Nanobody mutations against 8-oxo-dGTP diphosphatase

The target was a gammaproteobacterial 8-oxo-dGTP diphosphatase, possibly a single domain of the protein. Its site comprised the C-terminal helix and tail, with neighboring strands and loops.

Target sequence: MAQSIVQIIFIRDSLILLGFRQNTKSYDQLWGFPAGRIELGEQPQASALRESLEEVAVEPINLSFLTQLSDPNVDCQHYVYVCDDWKGEIKNAEPYLCREVCWFDIEHLPTDCTPTTQSVIVELRRYLATAYLI

Starting nanobody: QVQLVESGGGLVQPGGSLRLSCAASGFTLRGYLMIWVRQAPGKGPEWIAYIWFGLSGPRDDSTKGRFTISRDNAKNTLYLQMTSLKPEDTALYYCARVNFVTKTAEYRGPGTQVTVSS

This is the structural model for those sequences.
Amino acid sequence: MAQSIVQIIFIRDSLILLGFRQNTKSYDQLWGFPAGRIELGEQPQASALRESLEEVAVEPINLSFLTQLSDPNVDCQHYVYVCDDWKGEIKNAEPYLCREVCWFDIEHLPTDCTPTTQSVIVELRRYLATAYLI
Amino acid sequence: QVQLVESGGGLVQPGGSLRLSCAASGFTLRGYLMIWVRQAPGKGPEWIAYIWFGLSGPRDDSTKGRFTISRDNAKNTLYLQMTSLKPEDTALYYCARVNFVTKTAEYRGPGTQVTVSS
Repeated sequence: MAQSIVQIIFIRDSLILLGFRQNTKSYDQLWGFPAGRIELGEQPQASALRESLEEVAVEPINLSFLTQLSDPNVDCQHYVYVCDDWKGEIKNAEPYLCREVCWFDIEHLPTDCTPTTQSVIVELRRYLATAYLI
Repeated sequence: QVQLVESGGGLVQPGGSLRLSCAASGFTLRGYLMIWVRQAPGKGPEWIAYIWFGLSGPRDDSTKGRFTISRDNAKNTLYLQMTSLKPEDTALYYCARVNFVTKTAEYRGPGTQVTVSS
């Protein structure tokens, strides 16, 4: 019954990509990561690949699963991926649902972000504190 | 060309302090995930602390709060401040640039030796 959503963190140098939501049922007029519904029978990673093309017009070359988290306000599970390499040029490919996409310094994120964006930053800290392949 | 060069190691008595430096060239440190790693004789490498942008911290439990990672962006230099040094801290210390997605150390320096001995 709960909805499943994929979110993709695109990273370039020291910046992360956020989109400003518009005409959305939940979290309208807030900044959030590129995201989309996982379709019936679709694996989260396959959804992340598809949504990257649909939302921001790129094909990820790598995707790494970061975490799964529950939305604090909506009955929804979020599957979060990180991507630092892709084919294509990032652009706003869904202008009806997204006013604009912008690169942000993680130390200077806009205050009007979705609650799940804030939760993802917490998980990034945990991600950074885990094992490294050395 | 990416280069990392560590310095500041040496012989120190137990209870002493050292500050290690890692000078980077070929890229801007602030934008990359960086770690300090140590490797004692006959042991595998052990990561100690990370820094990425404004996020940093030690590996949980590994140094019990005695080591602090920091960065000077103007000098493009990473630091490891070590205090209350113990003989078990004796190791080769090096910094590494890590691929954020794979968590794989892509570049490392040759390291600087820290020897804690009476």

Every structure and binding outcome here came from computation, and none from measurement. Nanobody numbering is sequential along the chain.

At the start, the binder's CDR2 lay against target I106 and L128, its CDR3 gripped Y127 and the tail backbone, and its framework met Y132 and I134.

In round 1, I35Y/Y50R appeared to leave the modelled binder far worse at binding. Binder I35 had rested on target Y132, and binder Y50 on target L128 and A129. No reliable pose emerged, perhaps because added bulk or charge disturbed this largely nonpolar patch. The starting design remained the running best.

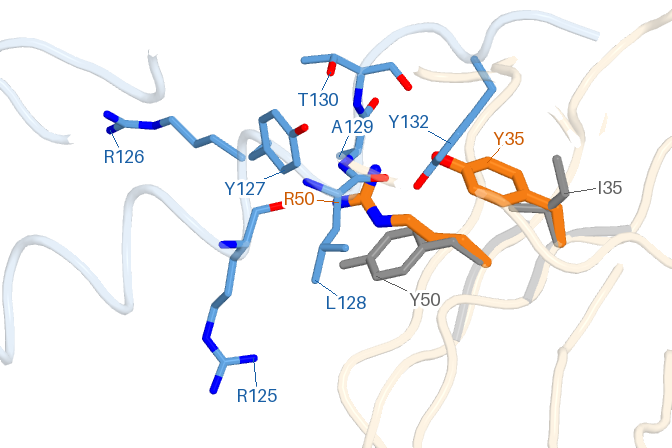
I35Y/Y50R overlaid on the earlier pose, with old side chains gray, new ones orange, and target residues including L128, A129 and Y132 blue. The close-ups each come from a single predicted structure, whose polar contacts are dashed; the text follows the consensus of the predictions, so the two can differ.

In round 2, Y32I/G54Q, placed in the running best, seemed very unfavorable to predicted binding. Binder Y32 had no steady contact, while the backbone of binder G54 had hydrogen-bonded to target E107. The variant could not be placed confidently, and either mutation might have altered a loop's shape.

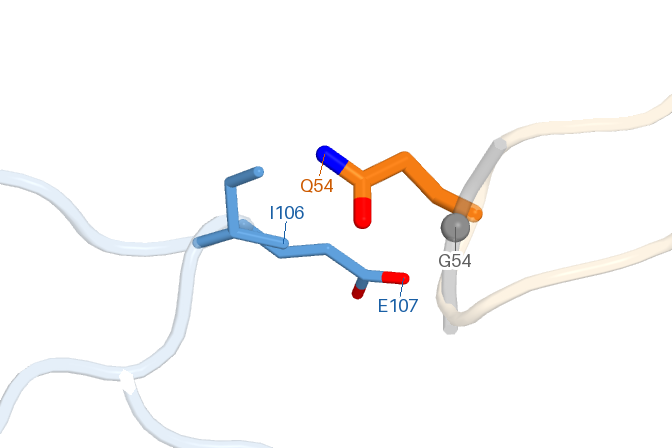
G54Q overlaid on the earlier pose beside target I106 and E107.

Given I35M in round 3, the binder was expected to bind far worse. The CDR1 isoleucine had touched target Y132, and methionine yielded no dependable pose. Both are hydrophobic, so a compact, branched shape probably mattered.

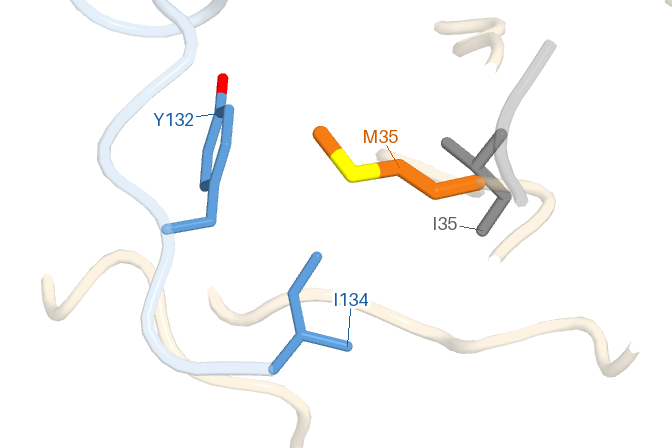
I35M beside target Y132 and I134.

With K103R in round 4, the predicted hold on the target was essentially unchanged. In CDR3, arginine kept lysine's hydrogen bonds to the target backbone at Y127, A131 and L133, while bonding to the backbone of T130 and packing against it. One long cation apparently stood in for another. The mutation was not kept.

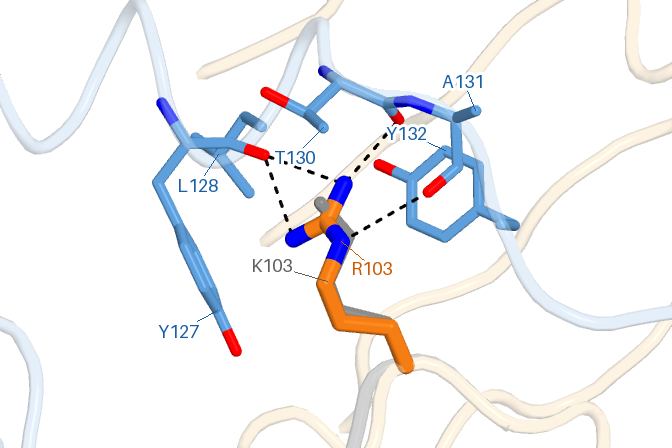
K103R near target Y127, T130 and A131, with the old binder overlaid on the new pose.

In round 5, F53A/K103R appeared to leave the modelled binder better at binding, and the pair entered the running best. Binder F53 in CDR2 had pressed against target S14 and D105, whereas alanine only grazed S14 and I106. Binder R30 gained a backbone hydrogen bond to target S14, and binder W52 and V101 reached target I11 and N62, respectively. Since K103R alone had been neutral, F53A likely made the difference, perhaps by letting neighboring residues settle closer.

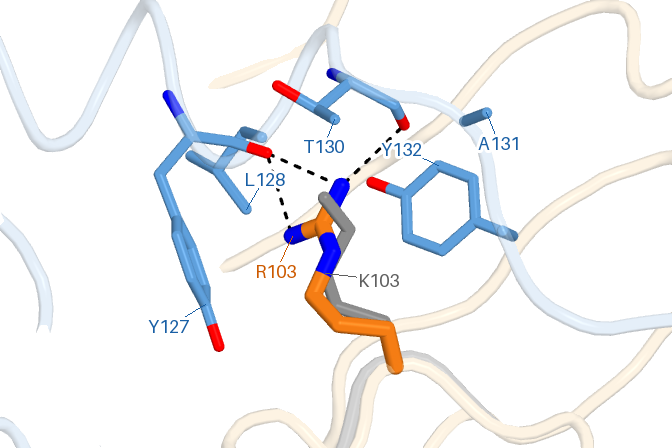
K103R beside target Y127, T130 and Y132.

In round 6, R30Q/W52V seemed strongly unfavorable to computed binding. Binder R30 had bonded to target S14, and binder W52 had spanned target I11, S14, I106 and L128. The pose became uncertain. Loss of the broad ring was a plausible cause, although this round did not separate the mutations.

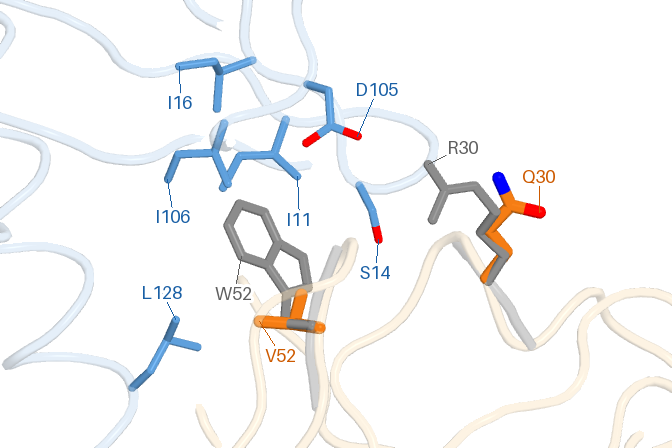
R30Q/W52V overlaid on the earlier pose near target I11, S14, I106 and L128.

Given W52N in round 7, the binder was predicted to bind far worse, and no trustworthy pose formed. A small polar amide presumably could not replace tryptophan's cover over target I11, I106 and L128.

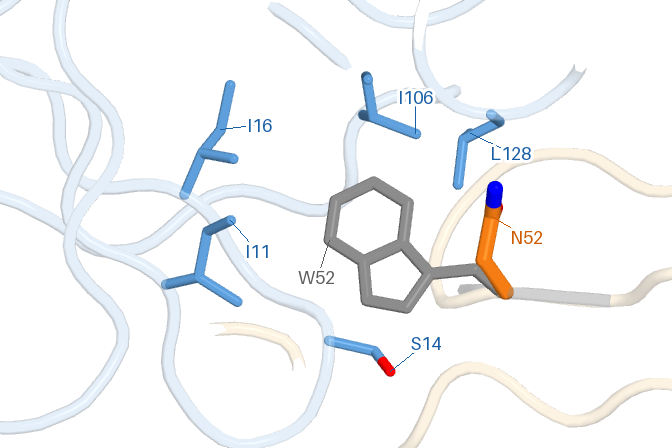
W52N overlaid on the earlier pose near target I11, I106 and L128.

With L55A/V101K in round 8, the modelled hold loosened greatly. Binder L55 had leaned on target I106, R125 and L128, and binder V101 on a patch around target V82 and D84. Alanine removed hydrophobic surface, and lysine brought length and charge. Either might explain the lack of a settled pose.

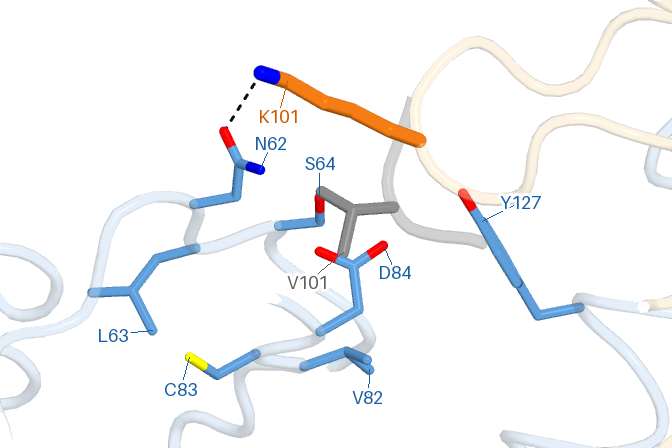
V101K beside target N62, S64, V82 and D84.

In round 9, F100S/T102L appeared to leave the binder much worse at binding in the model, with no reliable placement. Binder F100 had nestled among target I11, V82, L124, Y127 and L128, while binder T102 only brushed target L133. Emptying that hydrophobic hollow was the likelier cause, though it was not tested alone.

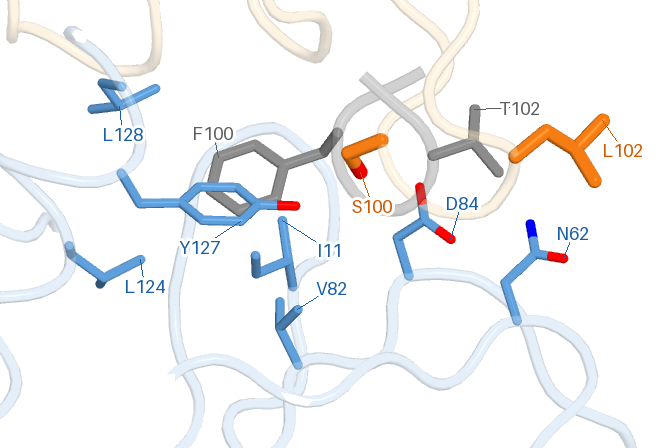
F100S/T102L overlaid on the earlier pose near target V82, L124, Y127 and L128.

In round 10, G54Y seemed unfavorable to predicted binding. Glycine had scarcely reached target E107. Tyrosine lay against target D105 and E107, but binder T104 lost its contact with target L133. A ring against acidic side chains may have offered little in return.

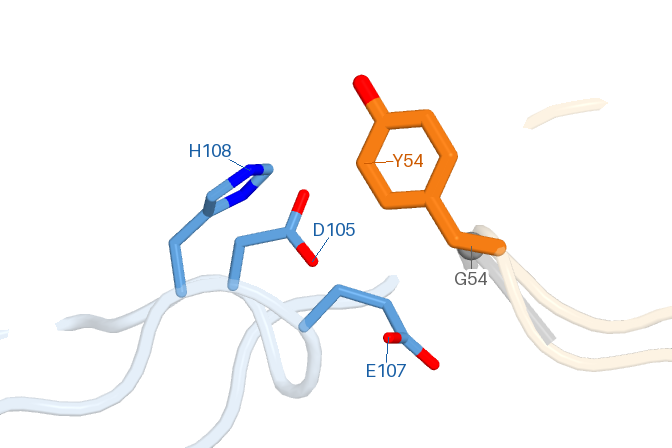
G54Y beside target D105, E107 and H108.

Given W52Y in round 11, the binder was expected to bind far better, and this became the running best. The pose shifted, and the ring left target I11, S14 and I106 for V82 and D84 while keeping L128. Binder A53 now touched target I11 and paired with the D13 backbone, and binder G31 made a backbone hydrogen bond to target N62. Some contacts went, including binder F100 with target I11. The smaller aromatic apparently preserved packing while letting the loop backbones approach.

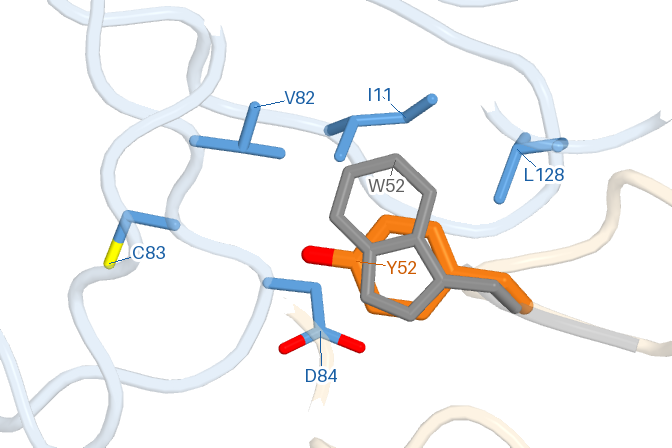
W52Y near target V82, D84 and L128, with the old binder overlaid on the new pose.

With G31R/G54N in round 12, the predicted hold loosened sharply. The glycines had made backbone hydrogen bonds to target N62 and S14, and their replacements instead touched D13 and E107. The pose moved, drawing binder Y52 off target V82 and D84. The previous arrangement may have lacked room for one or both side chains.

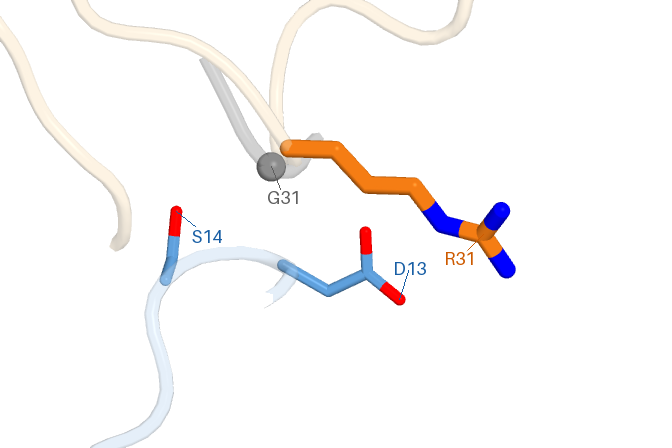
G31R near target D13 and S14, with the old binder overlaid on the new pose.

In round 13, Y52K/A105Y appeared to leave the modelled binder far worse at binding, without a credible pose. Lysine removed the ring facing target V82 and L128, and the nearby acidic D84 evidently offered no rescue. The new tyrosine might also have disturbed the backbone pairing of binder A105 with target L133.

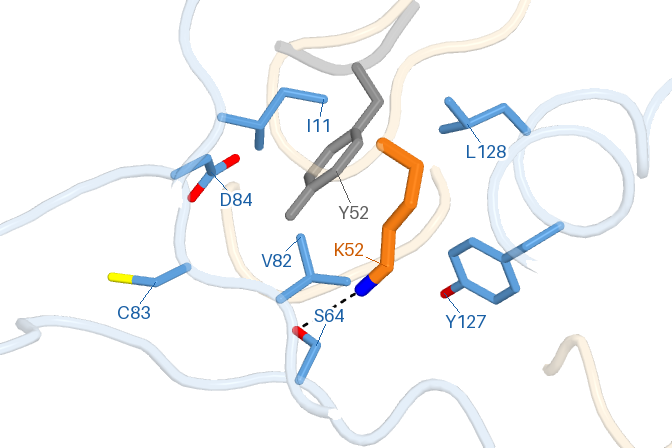
Y52K beside target V82, D84 and L128.

In round 14, L33P seemed highly unfavorable to computed binding. The CDR1 leucine had bridged target L128 and Y132, while proline made no steady contact. Gains elsewhere did not compensate. Proline lacks both leucine's reach and a backbone NH, so it may also have strained the binder locally.

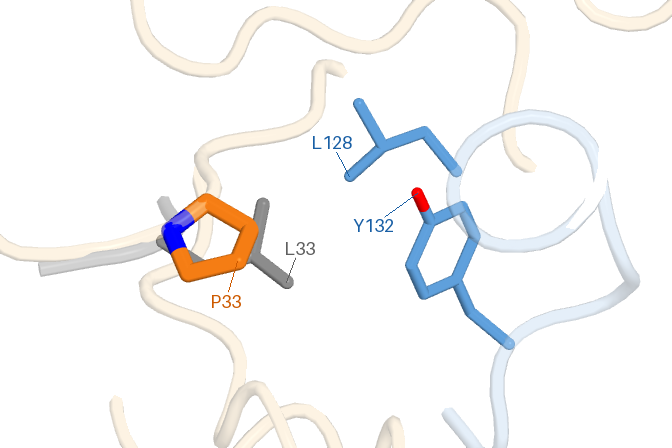
L33P beside target L128 and Y132.

Given Y52N/R103K in round 15, the binder was predicted to bind much worse, and its placement was uncertain. Lysine and arginine had served similarly against the target tail, whereas asparagine at binder position 52 had already fared badly. That pointed to the lost ring, although both comparisons came from the earlier pose.

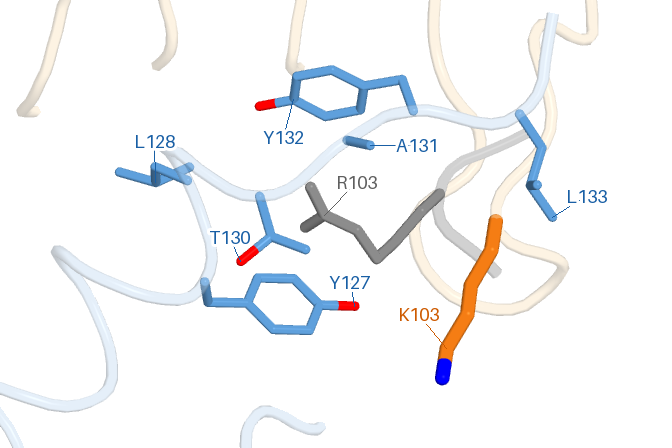
R103K overlaid on the earlier pose near target Y127, T130 and A131.

With R103M in round 16, the computed hold slackened greatly. Methionine still touched target Y127 but could not donate arginine's side-chain hydrogen bonds to the Y127, T130 and A131 backbone. The pose shifted, and binder L33 and I35 lost target Y132. Exposed carbonyls at a helix end suit a positive donor, which probably explained why lysine and arginine both served.

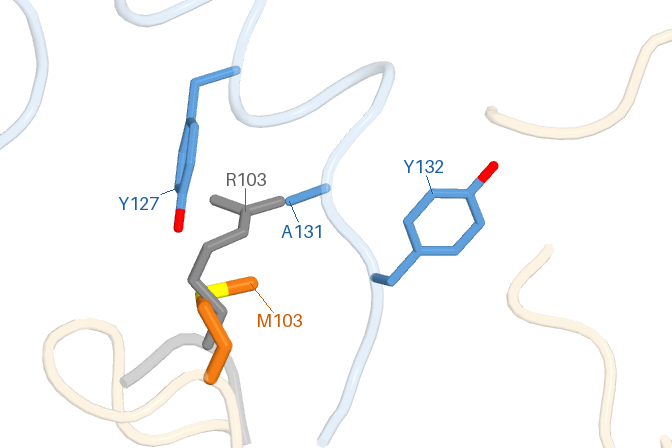
R103M near target Y127, A131 and Y132, with the old binder overlaid on the new pose.

In round 17, G31E/I35V appeared to leave the modelled binder far worse at binding. Valine kept the contact with target Y132, but glutamate lost glycine's bond to target N62 and sat near the like-charged D13. The pose shifted, and binder Y52 again left target V82 and D84. This suggested binder position 31 as the cause, without clearing I35V.

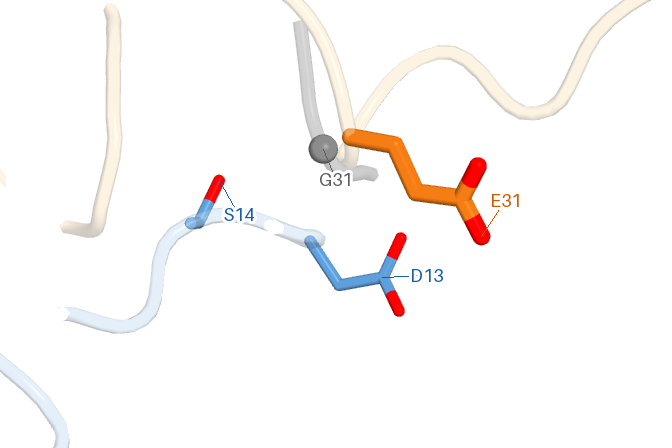
G31E near target D13 and S14, with the old binder overlaid on the new pose.

The best design overall was that of round 11, carrying W52Y/F53A/K103R. Its interface was confidently modelled, and it was predicted to bind far better than the start.

Final nanobody: QVQLVESGGGLVQPGGSLRLSCAASGFTLRGYLMIWVRQAPGKGPEWIAYIYAGLSGPRDDSTKGRFTISRDNAKNTLYLQMTSLKPEDTALYYCARVNFVTRTAEYRGPGTQVTVSS

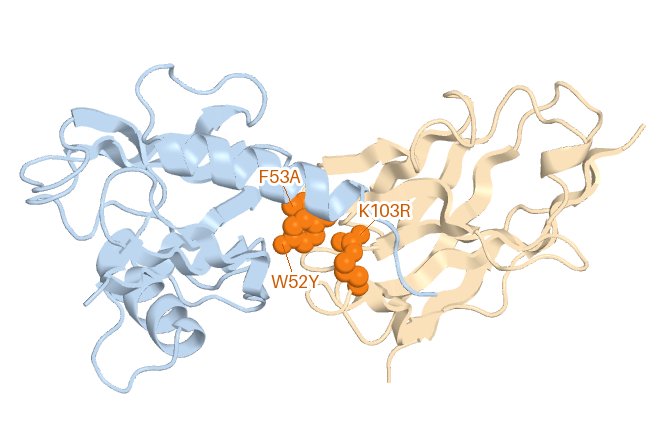
The final complex, with the target pale blue, the binder pale orange and the W52Y/F53A/K103R side chains as orange spheres.

The predictions favored an aromatic at binder position 52, best a tyrosine against target V82, D84 and L128, with a small residue at 53. They favored arginine or lysine at binder position 103 for the target's helix end, and binder L33 and I35 against target Y132. Glycines at binder positions 31 and 54 appeared to permit backbone hydrogen bonds. Binder L55, F100, V101 and A105 also carried the interface through nonpolar packing or backbone bonds, though they, like G31, were only changed in paired mutations. The predictions argued against giving the binder a nonaromatic residue at 52, proline at 33, longer side chains at 35, bulk or charge at the glycines, or a side chain at 103 that cannot donate hydrogen bonds.